Engineer: What surface does the binder cover on this target, a signal-transduction protein from Nitrososphaerota, or possibly one domain of it?

Target: MRVGEIMLRVNNVVDAGITVREAAILMDRLDTGYLLVKSEDKLVGIFTERDAVRRVLATGLDHTRTKVADVMSFPVIGVSPDTSVEDAVVLMAMHGFRRLPVVSKEGRLEGVVTITEAARALASMQKTVEELFQHLLRVVKTDEETKKPMYD

Starting 88-residue minibinder: HIVEETVGNVTFIRFEGFPPVVLALAGAIIYFKKVIKNGFSEEDLEEIKEFKEFAQKVFNSFSPEDQENFKEAYDEMEEYRKNREFNQ

Co-folded model of the target and the binder:
């Protein structure tokens, strides 16, 4: 099974040219702690609440004039639609990520795969791998329900 | 081996040369080590104990060659994670 089969479409995607002020308003509206950042139809970064605190507020930058491109985090770890569900789960587990962007070979954002959706997909594939990550999911479930940032 | 390819600002990571179950065990152990380090609830304690028991059984079921592959994979994955900081 491939991540392209289980990925979710997301609406927290912004252009790199928007201001930090605009990004903050959107994060609040969508009740999310992160935005995926695109430029010229390609994924170019992630802008988080942590970035806003550490790179804008703490440094005294003007949030009404500063562009997300100037303070976002990059490079981004991603997977392709053809990445196996097993590899995606391993990658998320080793870094402590709850989600990964699914990105075409051309750099276009296709969707997001979550560790929860990936682990559910494993139920039909490999029992040993499934059982290892079922233990993991029982401890992750609380963090996922609090809508924490995609990567920690 | 961990193989990365960067296209623009996106880094793609894939795993080559290790059996999938070896990678899965290594990744799960790394994850649970972070859970233990960051603090955990009493409910999580029982799950951590059950995981440790199952992970040990899985490791013991490996051939000596795959036990060695596990050590190599685990070390490579930890080294990669620590040296490649991603703010995601």
């Amino acid at each position: 099974m491939r991540v392209g089969e289980i990925m979710l479409r997301v609406n927290n995607v912004v252009d790199a040219g928007i201001t930090v002020r605009e990004a903050a308003i959107l994060m609040d509206r969508l009740d999310t702690g992160y935005l995926l950042v695109k430029s010229e139809d390609k994924l170019v970064g992630i802008f988080t609440e942590r970035d806003a605190v550490r790179r804008v507020l703490a440094t005294g930058l003007d949030h009404t004039r500063t562009k997300v491109a100037d303070v976002m985090s990059f490079p981004v770890i991603g997977v392709s639609p053809d990445t196996s569900v097993e590899d995606a789960v391993v990658l998320m587990a080793m870094h402590g990520f709850r989600r990964l962007p699914v990105v075409s070979k051309e750099g276009r954002l296709e969707g997001v795969v979550t560790i929860t959706e990936a682990a559910r997909a494993l139920a039909s594939m490999q029992k040993t791998v499934e059982e290892l990550f079922q233990h993991l999911l029982r401890v992750v479930k609380t963090d996922e329900e609090t809508k924490k940032p995609m990567y920690d | 081996h961990i193989v990365e390819e960067t296209v623009g600002n996106v880094t793609f990571i894939r795993f080559e040369g290790f059996p999938p179950v070896v990678l899965a065990l290594a990744g799960a152990i790394i994850y649970f080590k972070k859970v233990i380090k960051n603090g955990f609830s009493e409910e999580d304690l029982e799950e951590i104990k059950e995981f440790k028991e199952f992970a040990q059984k899985v490791f013991n079921s490996f051939s000596p060659e795959d036990q060695e592959n596990f050590k190599e994979a685990y070390d490579e994955m930890e080294e990669y994670r620590k040296n490649r900081e991603f703010n995601q």

Analyst: It covers an exposed strand edge around target Val76 to Gly78, the helix carrying Leu91 and Met94, and a helical face from Thr128 to Val140. All structures and binding effects here are computed rather than measured, and may be mistaken.

Engineer: How does the binder mutant V7T+V58I fare?

Analyst: Binder Val7 grazes target Lys105, and Val58, in the second helix, rests on target Thr128. The mutant is level with the starting sequence by the score, so neither substitution is kept. Ile58 also reaches target Val129 and Leu132, but other binder residues lose Leu132, perhaps cancelling the gain.

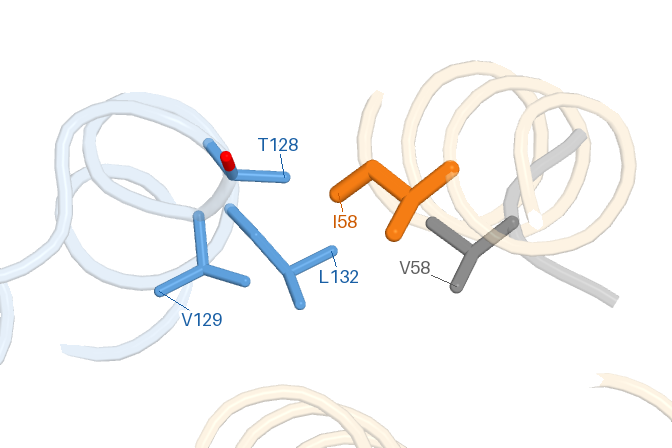
V58I beside target Thr128, Val129 and Leu132, with the old side chain gray, the new one orange and target residues blue. These views use one predicted model apiece and draw its polar contacts as dashes; only those that persist from model to model count as bonds in the text.

Engineer: What about N9I+F12L+R81H?

Analyst: Binder loop residue Asn9 hydrogen-bonds to the backbones of target Val44 and Val76. The binder's Phe12 covers target Val79, Ser80 and Val103, and its Arg81 meets Met94 and His95. By the score, this mutant is far inferior. No reliable binding geometry emerges. Losing a polar side chain and an aromatic ring may loosen the strand pairing, but the effects cannot be separated.

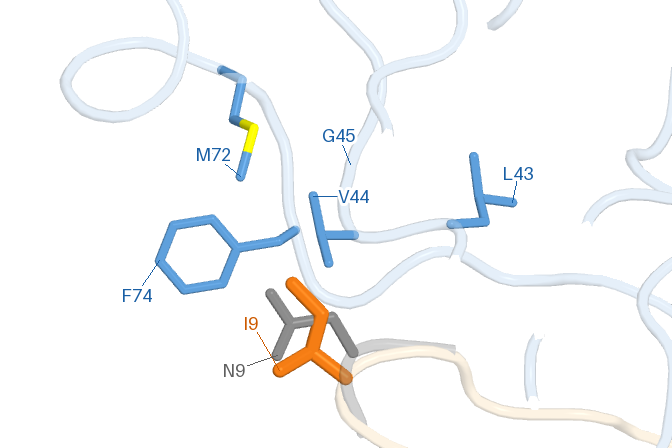
N9I near target Val44, Met72 and Phe74.

Engineer: And E47H+Q88Y?

Analyst: Binder Glu47, in the second helix, hydrogen-bonds to target His135 and forms a salt bridge with Arg138. The terminal Gln88 lies against target Ile46, Val76, Ile77 and Phe97. The pair is inferior by the score. Tyr88 adds a hydrogen bond to the backbone of target Pro75, but His47 loses both polar links, a plausible cost.

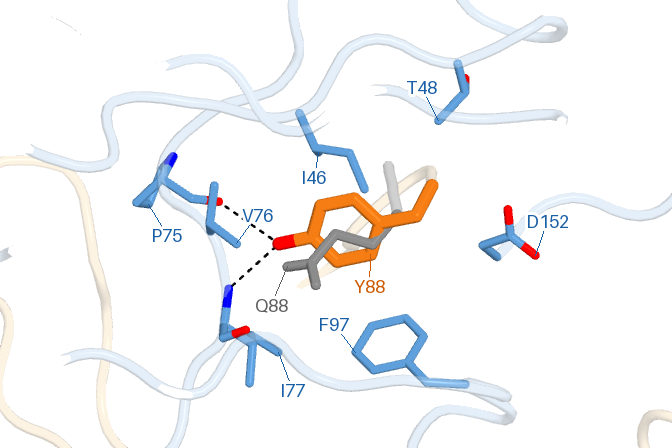
Q88Y among target Ile46, Pro75, Ile77 and Phe97.

Engineer: What happens with L23P+E47K?

Analyst: Binder Leu23, in the first helix, skims target Val90, while Glu47 holds His135 and Arg138. The score rates the mutant inferior. Lys47 keeps only a contact with target Arg138, putting positive charge beside positive charge. Proline may also strain the helix.

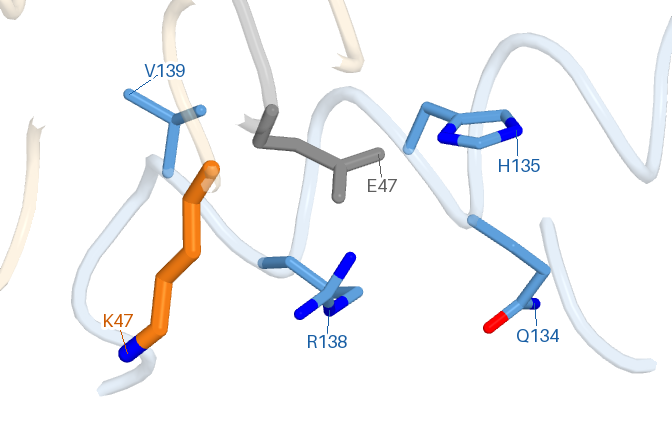
E47K facing target His135, Arg138 and Val139.

Engineer: How about T11V+N87P?

Analyst: Binder Thr11 pairs its backbone with target Val76 and Gly78, and Asn87, in the tail, hydrogen-bonds to target Asp51 and Ser73. This one is superior by the score and becomes the parent sequence. Val11 retains the pairing and adds target Pro75, while Pro87 trades hydrogen bonds for contact with target Ile46 and Ser73. Extra nonpolar burial or a stiffer tail could be responsible.

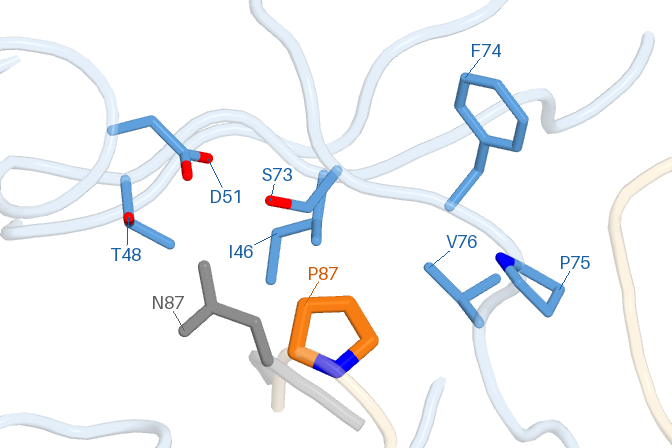
N87P near target Ile46, Asp51 and Ser73.

Engineer: What does I13V+K33E do?

Analyst: The binder's strand residue Ile13 sits against target Ile77 and Leu91, and its Lys33 has no lasting partner on the target. The score is essentially unchanged, and the parent sequence stays. Val13 reaches the same residues, so the smaller branched side chain seems sufficient.

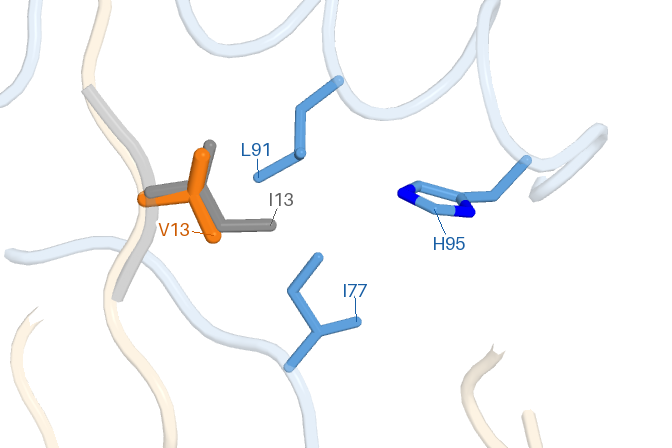
I13V beside target Ile77, Leu91 and His95.

Engineer: And N38R+Q88N?

Analyst: Binder Asn38, in the first helix, makes no consistent target contact. Gln88 touches target Val76, Ile77 and Phe97 and hydrogen-bonds to the Ile77 backbone. Against the parent sequence, the mutant is inferior by the score. Asn88 preserves those interactions and Arg38 finds no regular partner, so the contacts do not explain the drop.

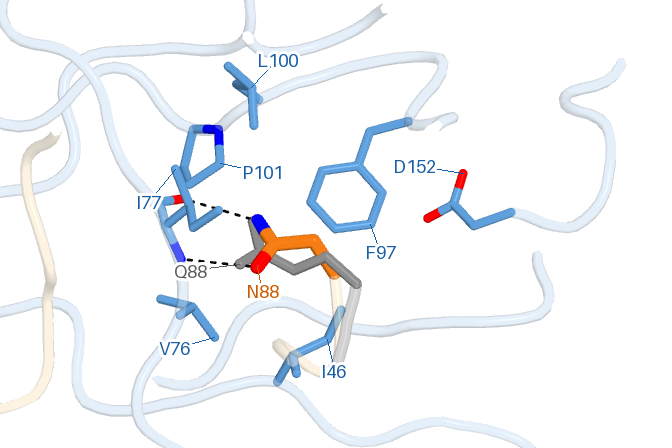
Q88N next to target Val76, Ile77 and Phe97.

Engineer: What comes of I13V+K52M?

Analyst: Binder Ile13 meets target Ile77 and Leu91, while Lys52, in the second helix, does not engage the target. The mutant ties by the score and is not adopted. Val13 again keeps both partners, and Met52 gains none.

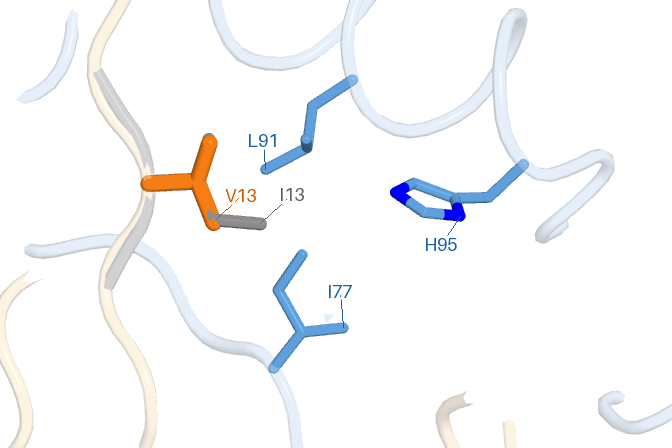
I13V with target Ile77 and Leu91 nearby.

Engineer: How does L23S+E50Q compare?

Analyst: Both positions are peripheral, with binder Leu23 brushing target Val90 and binder Glu50 brushing target His135. The result is inferior by the score. Ser23 and Gln50 remain just as marginal, so the contacts offer no clear cause, although serine generally supports a helix less well than leucine.

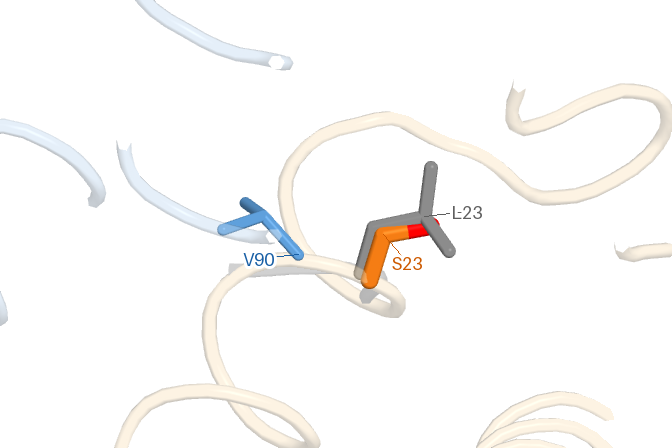
L23S opposite target Val90.

Engineer: What about V10S+L25I?

Analyst: Binder Val10, on the paired strand, nestles against target Leu43 and Val103, and Leu25, in the first helix, touches target Leu132. The score places this mutant far below the parent sequence, a large step to the inferior side. Ile25 keeps target Leu132 and adds Val129, whereas Ser10 hardly reaches its neighbors. A small polar group in that greasy patch is the likelier cause.

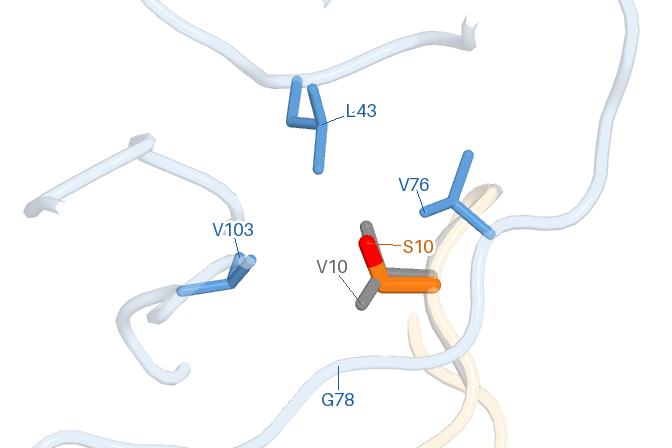
V10S among target Leu43, Val76 and Val103.

Engineer: And I13V+R84H+Q88N?

Analyst: The binder's Ile13 contacts target Ile77 and Leu91, its loop residue Arg84 grazes Pro75 and His95, and its Gln88 bonds to the Ile77 backbone. By the score nothing much changes, so the parent sequence stands. Val13 keeps its partners, His84 stays marginal and Asn88 retains the hydrogen bond, which fits an interface left largely intact.

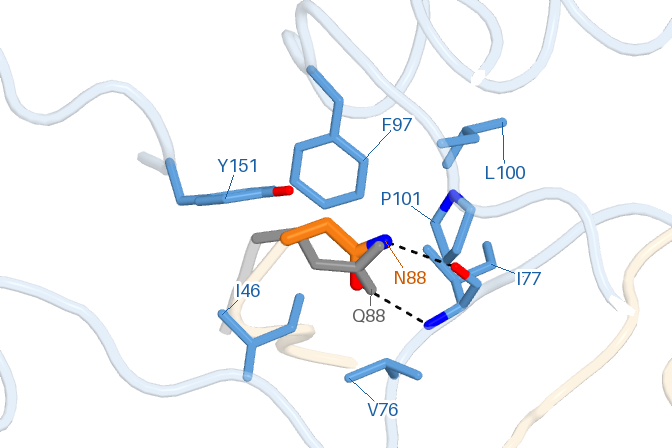
Q88N near target Ile77, Phe97 and Pro101.

Engineer: What happens with V10A+A28R+F86Y?

Analyst: Binder Val10 lies against target Leu43 and Val103, Ala28 faces target Phe133, and Phe86, in the tail, contacts target Ile77, His95 and Phe97. This mutant is far inferior by the score. The prediction settles on no dependable arrangement. Shrinking binder position 10 again may hurt, but so could forcing a long, charged arginine against a hydrophobic face.

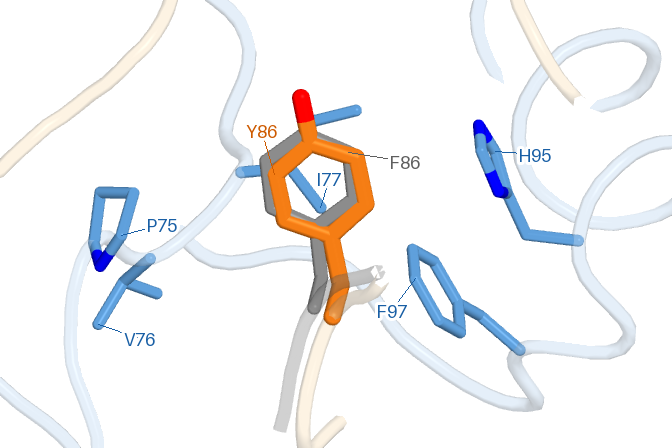
F86Y beside target Ile77, His95 and Phe97.

Engineer: How about D44M+R81S?

Analyst: Binder Asp44, in the second helix, touches target Val139, and Arg81, in the third, lies along target Met94 and His95. The score finds no real difference, and neither is carried forward. Met44 shifts to target Thr142 and Asp143, while Ser81 hydrogen-bonds to the backbone of target Met94. These look like even trades.

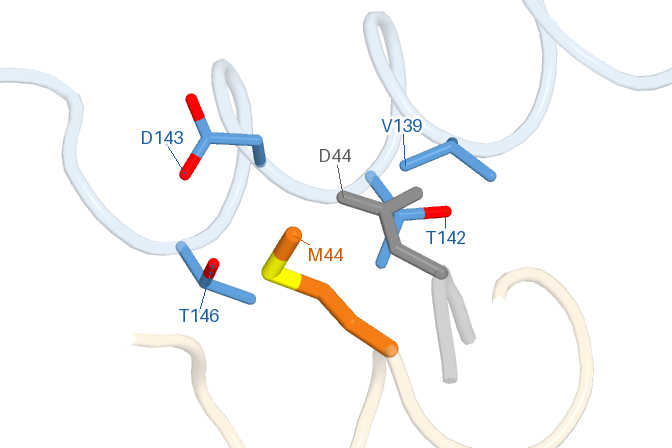
D44M near target Val139, Thr142 and Asp143.

Engineer: And D44M+M77I+Q88N?

Analyst: The binder's Asp44 meets target Val139, its third-helix Met77 meets Met94, and its Gln88 meets Val76, Ile77 and Phe97. The combination is superior by the score, and all three enter the parent sequence. Met44 touches target Thr142, Asn88 keeps the glutamine's interactions, and binder Ile77 spans target Val90 and Met94. That broader hydrophobic contact is a plausible contributor, since the other substitutions bring no gain in earlier mutants, but it is never tested alone.

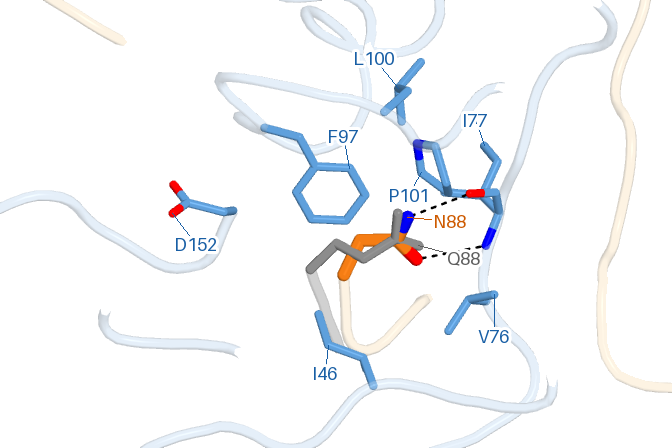
Q88N against target Val76, Ile77 and Phe97.

Engineer: What does V11Y+N88V do?

Analyst: Binder Val11 rests on target Pro75, and Asn88 hydrogen-bonds to the backbone of target Ile77. The mutant comes out inferior by the score. Tyr11 maintains the strand pairing but loses Pro75, and Val88 loses the hydrogen bond and only skims its surroundings. Either loss could matter.

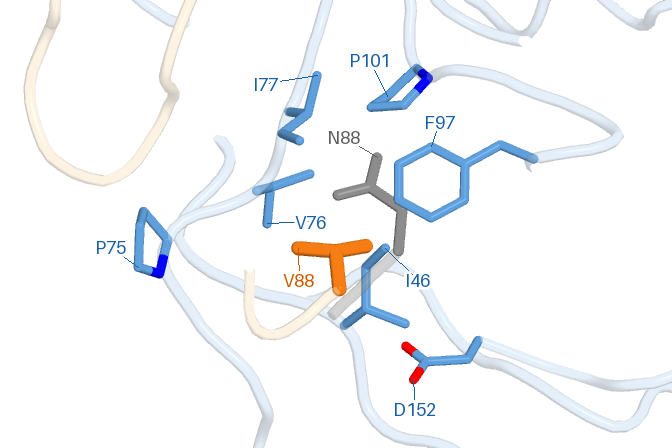
N88V near target Val76, Ile77 and Phe97.

Engineer: What about N38R+F54A?

Analyst: Binder Asn38 just brushes target Lys147, and Phe54, in the second helix, covers target Glu131, Leu132 and His135. The score judges this mutant superior, making it the parent sequence. Arg38 now hydrogen-bonds to the backbone of target Gly96 and touches Met150, despite the like charge of nearby Arg98. Ala54 gives up target His135, while binder Lys57 gains a salt bridge to target Glu131. Removing the ring may let the helix settle differently. N38R also appears in an inferior mutant, so any benefit probably depends on context.

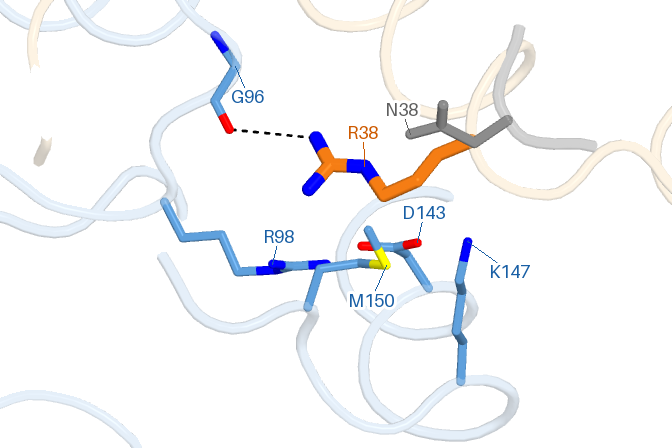
N38R among target Gly96, Arg98 and Met150.

Engineer: How does A28M+F32M fare?

Analyst: In the binder's first helix, Ala28 fits against target Leu132 and Phe133, and Phe32 against target Leu136 and Val139. The pair proves far inferior by the score. Met32 keeps its partners, but Met28 swaps target Phe133 for Leu136, and the bridge from binder Lys57 disappears. As with arginine, a long side chain at 28 may push the helices apart, though losing the aromatic ring could also count.

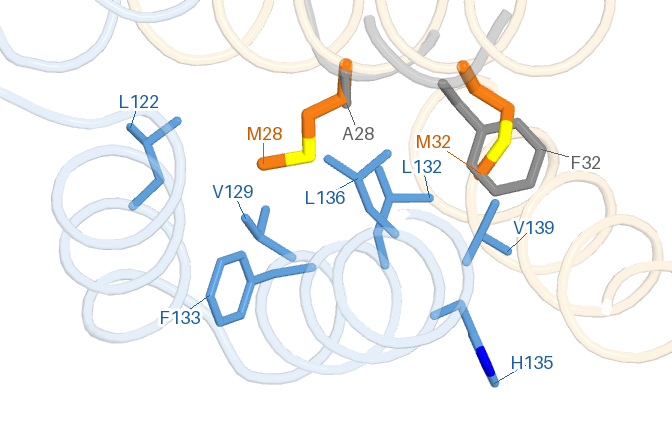
A28M and F32M along target Leu132, Phe133, Leu136 and Val139.

Engineer: And N9L+E47R+Y80L?

Analyst: The binder's Asn9 hydrogen-bonds to the backbone of target Val44, its Glu47 holds His135 and Arg138, and its Tyr80 touches Met94. By the score the mutant is inferior. Leu80 still reaches target Met94, but Leu9 loses the Val44 hydrogen bond, and Arg47 loses both polar links while facing another arginine. Those losses probably account for it.

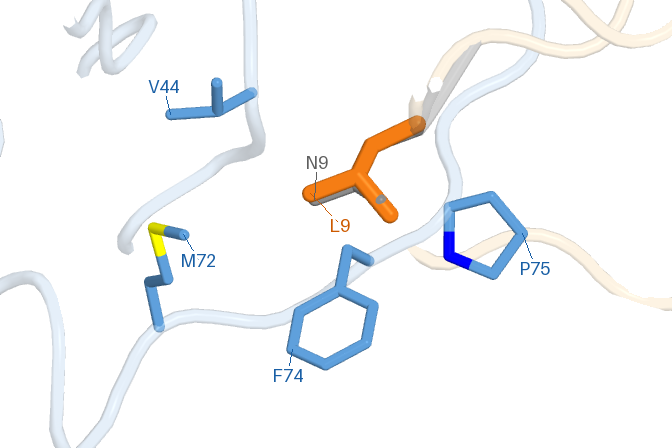
N9L beside target Val44, Met72 and Phe74.

Engineer: Which design is best overall?

Analyst: The one carrying T11V+N38R+D44M+F54A+M77I+N87P+Q88N. It is far superior to the start by the score, with a confidently predicted interface.

Final sequence: HIVEETVGNVVFIRFEGFPPVVLALAGAIIYFKKVIKRGFSEEMLEEIKEFKEAAQKVFNSFSPEDQENFKEAYDEIEEYRKNREFPN

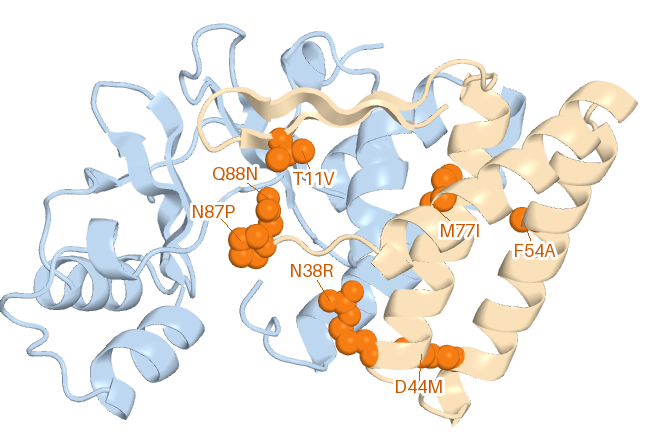
The final complex, with the target pale blue, the binder pale orange and side chains that differ from the start as orange spheres.

Engineer: So what does this target want from a binder?

Analyst: The predictions favor a strand paired with target Val76 and Gly78, with a hydrogen-bonding asparagine at binder position 9, valines at 10 and 11, phenylalanines at 12 and 15, and isoleucine or valine at 13. Against the target helix around Leu132, they favor a small residue at binder 28, aromatics at 31 and 32, and glutamate at 47 for target His135 and Arg138. Alanine at binder 54 with arginine at 38 also does well. Toward the binder's end, they favor isoleucine at 77 over target Val90 and Met94, proline at 87, and an amide side chain at 88 near the backbone of target Ile77.

Since the substitutions come in groups, each preference is an inference. The predictions argue against nonpolar replacements at binder 9 and 88, small or polar residues at 10, proline or serine at 23, long side chains at 28, and losing the negative charge at 47.